Student: The target is DNA primase DnaG from Nanoarchaeum equitans: MAKFAPVQYKYIIKAEFEIDGIVDREDIIGAIFGQTEGLLGMELDLRELQKQGKLGRIEVEYKRVGNKTIGTITIPTSLKAVETSLIAAAIETVDRVGPAKARFRVKEIVDVRSSKREYIRNRAKELFVQLLSKTAPDIEELRRELEEAYYSKQLIEYGEEKLPAGPLVEKSDEIILVEGRADVVNLVKHGILNVLGMNGINIPKSVVELSKRKKVTLFIDGDRGGELVLRNLLAAGADIDYVAVAPPGREVEELTNKEILKALKSKIPLEQYIKNLRISINNDENKEKYKELLSKVFDTKKAIVFDEQFNIIDEKPLEEIDKLPSAYGIAIDKILDNETYAKIKGKYQLILALDSNVNAQERVITLKDIQ

The starting binder is a nanobody: EVQLVESGGGVVQPGGSLRLSCAASGFSFSSYYLYWYRQAAGIERELIASISRGGTTNYVDSVKGRFTISRDNSENTMYLQMNSLRAEDTGLYYCAAKSYLYGWNPQLYEYWGQGTLVTVSS

A model of the two together, with the target as the first chain:
Amino acid sequence: MAKFAPVQYKYIIKAEFEIDGIVDREDIIGAIFGQTEGLLGMELDLRELQKQGKLGRIEVEYKRVGNKTIGTITIPTSLKAVETSLIAAAIETVDRVGPAKARFRVKEIVDVRSSKREYIRNRAKELFVQLLSKTAPDIEELRRELEEAYYSKQLIEYGEEKLPAGPLVEKSDEIILVEGRADVVNLVKHGILNVLGMNGINIPKSVVELSKRKKVTLFIDGDRGGELVLRNLLAAGADIDYVAVAPPGREVEELTNKEILKALKSKIPLEQYIKNLRISINNDENKEKYKELLSKVFDTKKAIVFDEQFNIIDEKPLEEIDKLPSAYGIAIDKILDNETYAKIKGKYQLILALDSNVNAQERVITLKDIQ
Amino acid sequence: EVQLVESGGGVVQPGGSLRLSCAASGFSFSSYYLYWYRQAAGIERELIASISRGGTTNYVDSVKGRFTISRDNSENTMYLQMNSLRAEDTGLYYCAAKSYLYGWNPQLYEYWGQGTLVTVSS
Repeated sequence: MAKFAPVQYKYIIKAEFEIDGIVDREDIIGAIFGQTEGLLGMELDLRELQKQGKLGRIEVEYKRVGNKTIGTITIPTSLKAVETSLIAAAIETVDRVGPAKARFRVKEIVDVRSSKREYIRNRAKELFVQLLSKTAPDIEELRRELEEAYYSKQLIEYGEEKLPAGPLVEKSDEIILVEGRADVVNLVKHGILNVLGMNGINIPKSVVELSKRKKVTLFIDGDRGGELVLRNLLAAGADIDYVAVAPPGREVEELTNKEILKALKSKIPLEQYIKNLRISINNDENKEKYKELLSKVFDTKKAIVFDEQFNIIDEKPLEEIDKLPSAYGIAIDKILDNETYAKIKGKYQLILALDSNVNAQERVITLKDIQ
Repeated sequence: EVQLVESGGGVVQPGGSLRLSCAASGFSFSSYYLYWYRQAAGIERELIASISRGGTTNYVDSVKGRFTISRDNSENTMYLQMNSLRAEDTGLYYCAAKSYLYGWNPQLYEYWGQGTLVTVSS
């Protein structure tokens, strides 16, 4: 299957542009895709919507007047009015085409099912464009707020802890367990209704109890933080049956429909997941060097930085960790917490610690990982 | 090593011609917009010509009709043919290559040459 979306479009976005230079058609289209990327999140990414058939081919008509390029674009969409209005507003933020400054202005949104195109300059388009242009400098935050408000009506509260949940969590024989509310909202948005979220570090008693009655798939981020969530659940006595993992470097709350379904389809039994983790560490050619460095720092109250050959470059007391130079890696005589991570974030590619309570961007290896 | 190296500058009489070249090493021109800038003494550097990835050219009015920008992606080289040179064309000529990576973390990449001197005097 190449395309999913229906053939019939619901709306046509028509926008005018003026560009202070001579540019290629491909650059106009590229600027629209490129400068809107990330503004409305992955679900309203124009390139992805086009691949899904929910956004038609962008048609460009233009003429050259002096040193300027002036014209119109036409974008068909099968999306609903709200999403279409958000996309139209995002197009007005495009301010550059190639090397040239540009100005885009949405002229109208035409309702394809209606014979009255004038209706498309309707109140919804104007309200959304005005709102975005005047009040919301952070479009990604605004999009998140709108989605959260829209889909929160479908959530229920589960247990004494009032955990965020999809409406089918109690009726389903299987549940999908996720870390927090944002994850639940994202899964419900994509039609996964048997989902239950957790809050914070402490594992809710209601989750442990439910896990003993139902089949549980833990759906975790593709980083170290997801592994910590699993460890805490097992320590609390939860009965986890399967693990699904977001792509490397991705969080469950930001996944597209395709990524969610692929990850859930590729879930594996817990025992196999744990075995795979042990194999990955044991295959690391540098495992003995990690042990050696952690042994050198253990119970010293110091941090040691090292190069790609694992030669020690510098060492300082933990209180002076922010004064250590950037390097390939750092080993610390401490559990990696948020305060310590804030002082070393971005300075190293590898962090060796006694344990970790942090969802770090860098690779983190702990004493437990090298046993 | 990534480099842009201009060549072809020199001294020429008014009405004469010069052909400037800009050669890239360490990267391919094909994904880049290419530019010639000019800096006269005491003046800020100004864009005088550009050529898109697809070959669309643009010129400032002061050089239009006299200068021709071109690119040869297979030779990783850009050119500026300068005809009917005037005293006010005197200056240091820079090439630049710019690419805008769209996507997850959009980034503008730009590379600059060191410049080649053009002197138009009688």

Where is the site?

Tutor: It spans target loop residues Ile22 to Asp24, Gly66, Asn67 and Arg96 to Pro99, strand residue Arg64, and helical residues Asp27, Gly30, Ala31, Gly34 and Gln35. Numbering runs sequentially along each chain, without an antibody scheme. Every structure here, and every gain, loss or tie, is computed rather than measured.

Student: What happens with Thr56Glu in the binder's CDR2, plus Leu101Thr and Trp104Arg in CDR3?

Tutor: The starting design has no reliable placement, so its contacts are unknown. This mutant is far superior by the score and becomes the current lead. Glu56 forms a salt bridge with target Arg64, while Thr101 and Arg104 make no lasting contact. The charge pair may help settle the binder, but the three substitutions cannot be separated.

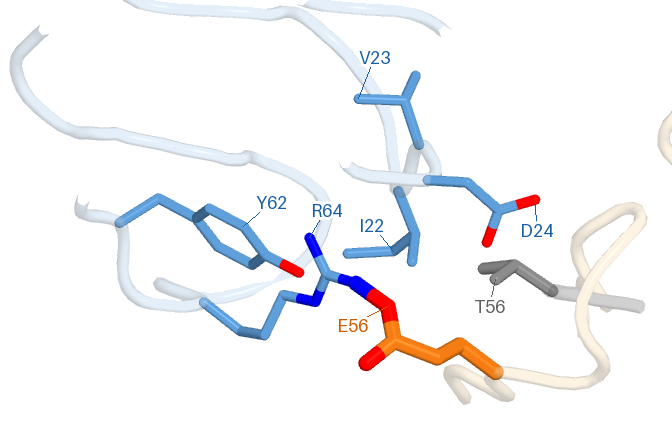
Thr56Glu near target Ile22, Val23, Asp24, Tyr62 and Arg64, with the old side chain gray, the new one orange and target residues blue. Dashes in these pictures mark polar contacts in a single prediction; some don't hold up in repeat predictions, and the text doesn't count them.

Student: And Ser30Arg, in CDR1?

Tutor: Ser30 has no consistent partner on the target. The mutant is about level by the score, so the current lead stays. Arginine finds no partner either, which probably explains the tie.

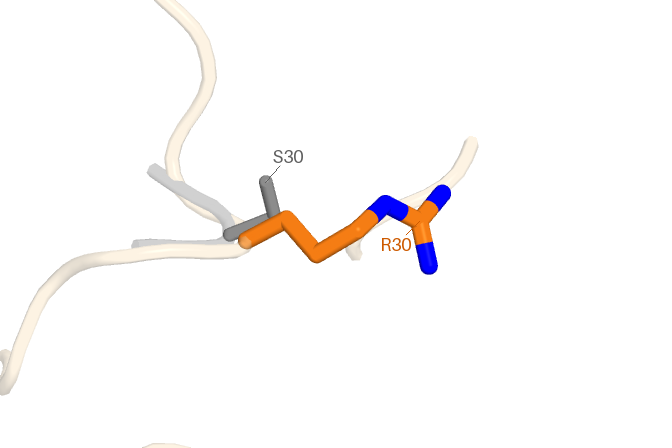
Ser30Arg, with no target residue near enough to draw.

Student: What about Gly103Asp with Arg104Lys?

Tutor: In CDR3, Gly103 grazes target Gly34, and Arg104 holds nothing steadily. The score is essentially unchanged, and neither substitution is kept. Neither new side chain engages the target, so these positions seem to contribute little directly.

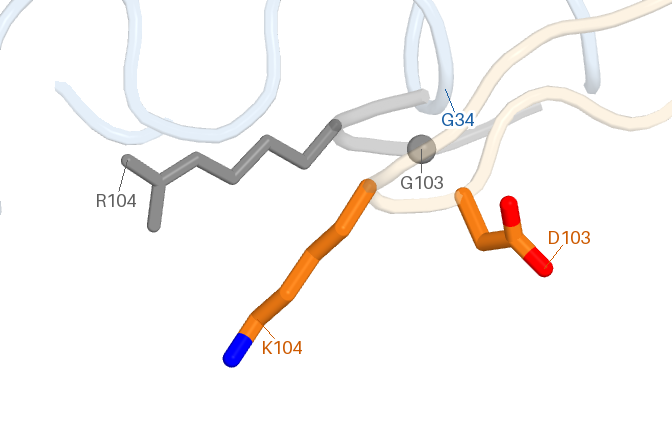
Gly103Asp and Arg104Lys, shown with target Gly34.

Student: Suppose Arg104Lys comes with Leu108Trp?

Tutor: Arg104 is unengaged, while Leu108, also in CDR3, rests against target Pro99. By the score this pair is inferior, and it is dropped. Trp108 reaches target Arg96 as well as Pro99, and Lys104 stays free. The bulky ring may fit awkwardly, though the contacts alone don't explain the loss.

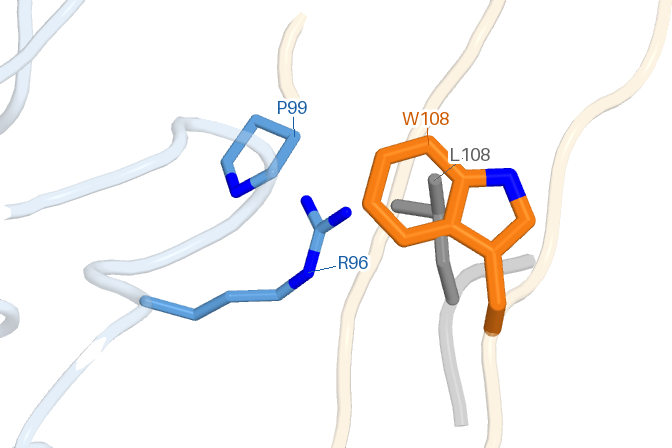
Leu108Trp beside target Arg96 and Pro99.

Student: How do Ser52Thr and Thr101Arg fare?

Tutor: Ser52 in CDR2 hydrogen-bonds to target Asp24, and Thr101 has no stable contact. The mutant proves superior by the score, and both substitutions enter the current lead. Thr52 keeps the bond and packs against target Ile22, Val23 and Asp24, while binder Glu56 now also meets that isoleucine. Arg101 has no partner. Threonine adds a methyl group while keeping a hydroxyl, so a snugger fit is a plausible cause.

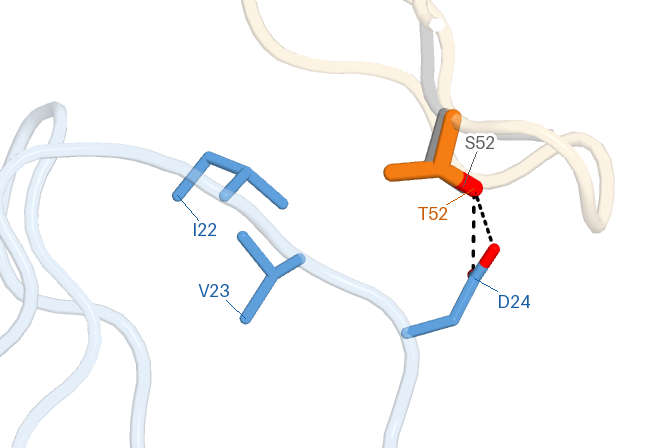
Ser52Thr beside target Ile22, Val23 and Asp24.

Student: What does Leu34Met do?

Tutor: Leu34, in CDR1, makes no sustained target contact. The mutant is inferior by the score, so leucine stays. Met34 makes none either, but contacts shift elsewhere. Binder Glu56 moves from target Ile22 and Asp24 to lie against Arg64, binder Arg101 pairs with target Glu251, and binder Arg104 bonds to the backbone of target Glu253. The effect may be indirect, and these contacts give no clear reason for it.

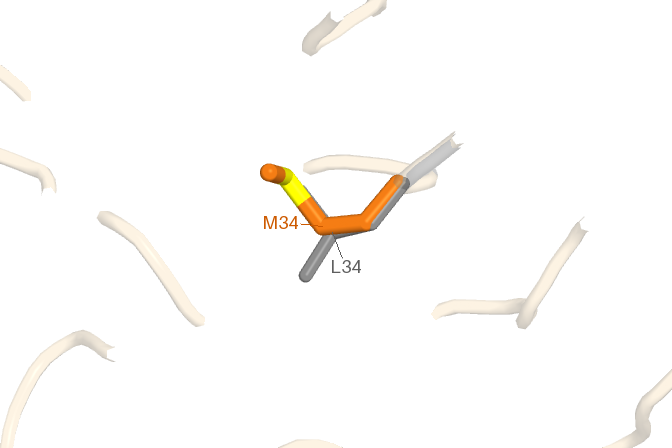
Leu34Met, with the old binder overlaid on the new pose and no target residue close enough to draw.

Student: And Thr52Ser together with Arg104Lys?

Tutor: Thr52 fits against target Ile22, Val23 and Asp24 and bonds to the aspartate, while Arg104 is free. This mutant comes out inferior by the score and is set aside. Ser52 retains only the hydrogen bond, Lys104 gains nothing, and binder Glu56 draws away from target Ile22 and Asp24. Since Arg101 remains, this supports the idea that threonine's packing matters, although the lysine clouds the comparison.

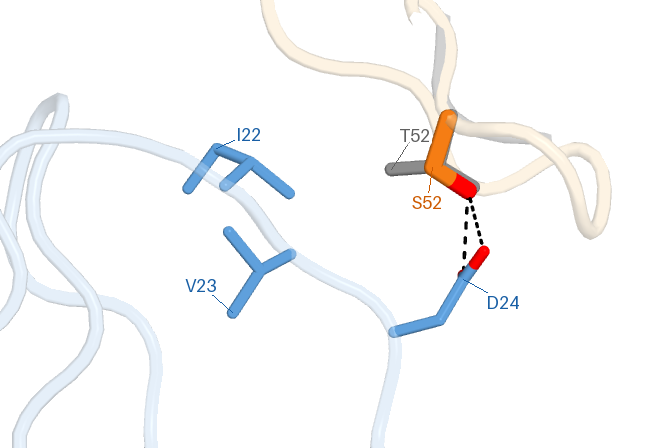
Thr52Ser with target Ile22, Val23 and Asp24.

Student: What of Ser99Met, in CDR3?

Tutor: Ser99 only brushes target Pro99. The score hardly moves, and serine is retained. Methionine also just skims that proline, so its extra length apparently adds little. Binder Glu56 trades packing against target Ile22 for Arg64.

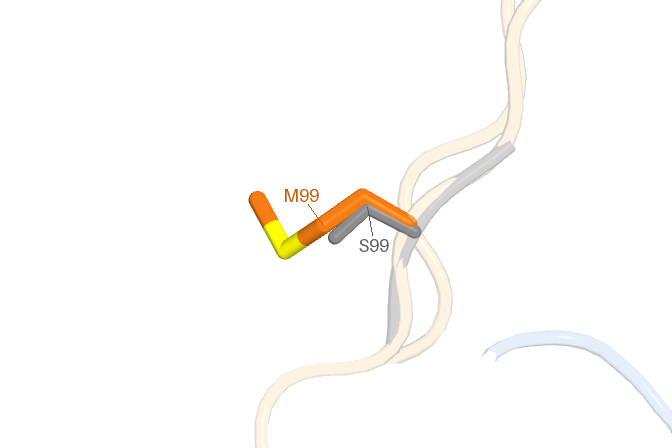
Ser99Met, with no target residue within drawing range.

Student: How about Gly54Ser with Arg104Lys?

Tutor: The backbone of Gly54, in CDR2, hydrogen-bonds to target Asp24, and Arg104 has no regular partner. The mutant roughly ties with the current lead and is not adopted. Ser54 keeps the backbone bond and adds another to the same aspartate, while Lys104 is unengaged. Binder Glu56 loses its salt bridge with target Arg64 and its packing against Ile22, but also escapes the like charge of Asp24. These changes may cancel.

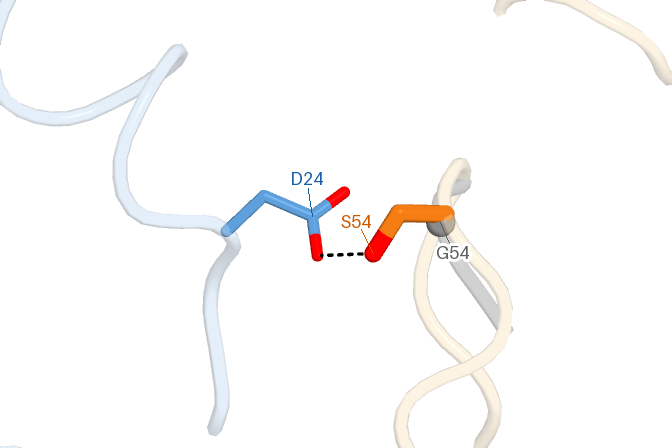
Gly54Ser next to target Asp24.

Student: What comes of Glu56Gln and Asn58Tyr?

Tutor: In CDR2, Glu56 touches target Ile22 and pairs with Arg64, but sits near the negative Asp24. Binder Asn58 touches target Ile22 and bonds to the backbone of Gly66. The mutant is slightly superior by the score and becomes the current lead. Gln56 hydrogen-bonds to target Arg64 and lies against it. Tyr58 gives up the backbone bond but covers target Ile22, Gly66 and Asn67. The ring's broader surface, relief of charge repulsion, or both could account for the small gain.

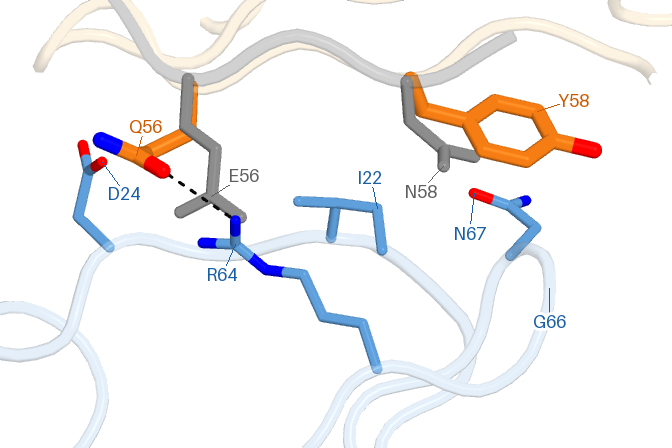
Asn58Tyr and Glu56Gln among target Ile22, Asp24, Arg64, Gly66 and Asn67.

Student: And Tyr100Asp?

Tutor: Tyr100, in CDR3, lies against target Arg96 and Gly98. The replacement is inferior by the score, so tyrosine stays. Asp100 touches both residues and forms a salt bridge with the arginine, to which the backbone of binder Pro106 also bonds. However, binder Tyr102 loses its packing against target Ala31, Gly34 and Gln35, and binder Arg104 approaches the like charge of target Arg47. The ring at 100 probably supports the loop in a way that a salt bridge cannot replace.

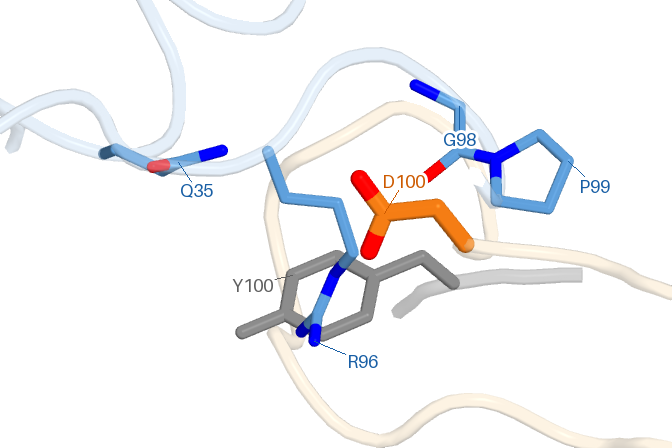
Tyr100Asp with target Gln35, Arg96, Gly98 and Pro99.

Student: What does Gly54Ser do alone?

Tutor: Gly54 still offers its backbone to target Asp24. The result is neutral by the score, and glycine remains. Serine again adds a bond to that aspartate, while binder Arg104 forms salt bridges with target Glu179 and Asp183 and touches Asp221. Added contacts evidently need not improve a prediction.

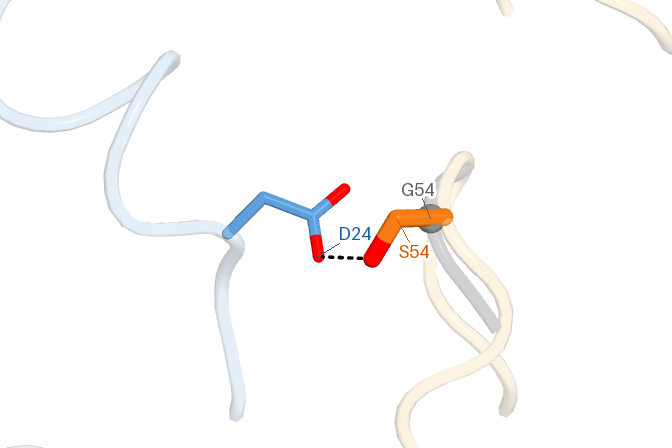
Gly54Ser near target Asp24, with the old binder superimposed on the new pose.

Student: What about Leu34Met with Gln56Glu?

Tutor: Leu34 has no steady partner, and Gln56 bonds to and leans on target Arg64. By the score the mutant is comparable, leaving the current lead in place. Met34 remains unengaged, and Glu56 regains the salt bridge to that arginine. Either residue seems acceptable at 56, hinting that Tyr58 contributes to the earlier gain, though Met34 complicates that reading.

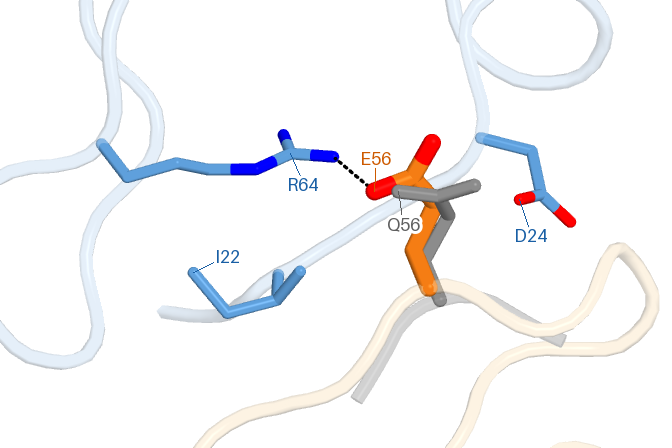
Gln56Glu near target Ile22, Asp24 and Arg64.

Student: And Gly54Ser, Arg104Lys and Leu108Glu together?

Tutor: Gly54 bonds to target Asp24, Arg104 is free, and Leu108 meets target Pro99. The score shows no appreciable change, and none is carried forward. Ser54 adds its extra bond, and Lys104 finds no partner. Glu108 leaves the proline for a salt bridge with target Arg96, which binder Tyr102 now touches too. One interaction may simply replace another.

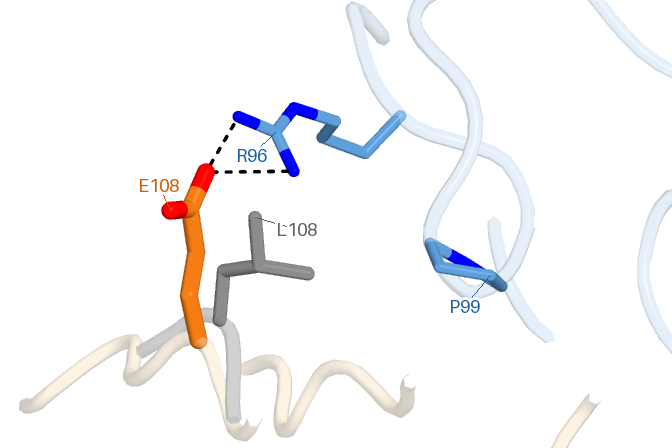
Leu108Glu beside target Arg96 and Pro99.

Student: Which design is best overall?

Tutor: It carries Ser52Thr, Thr56Gln, Asn58Tyr, Leu101Arg and Trp104Arg. It is far superior to the start by the score, with a confidently predicted interface: EVQLVESGGGVVQPGGSLRLSCAASGFSFSSYYLYWYRQAAGIERELIASITRGGQTYYVDSVKGRFTISRDNSENTMYLQMNSLRAEDTGLYYCAAKSYRYGRNPQLYEYWGQGTLVTVSS

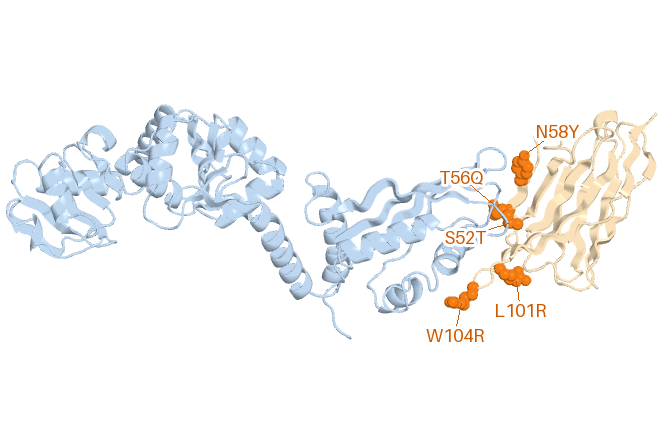
The whole final complex, with the target pale blue, the binder pale orange and side chains that differ from the start as orange spheres.

Student: So what does this target want from a binder?

Tutor: The predictions favor hydrogen-bond donors and a positive charge facing target Asp24 and Asp27, supplied by binder Tyr33, Thr52, Arg53 and the Gly54 backbone. In CDR2 they lean toward threonine at 52 to bond and pack at once, glutamine or glutamate at 56 to meet target Arg64, and tyrosine at 58 over target Ile22.

In CDR3 they favor keeping aromatic Tyr100 against target Arg96 and Gly98, with binder Tyr102 on the helix and binder Lys98 and Leu108 against target Pro99. The roles of binder Tyr33, Arg53, Lys98 and Tyr102 rest on modelled contacts alone, since none is varied.

The predictions discourage aspartate at 100 and, less certainly, serine at 52, tryptophan at 108 and methionine at 34. An extra hydrogen bond or salt bridge is no assurance of better predicted binding, especially when existing packing is lost.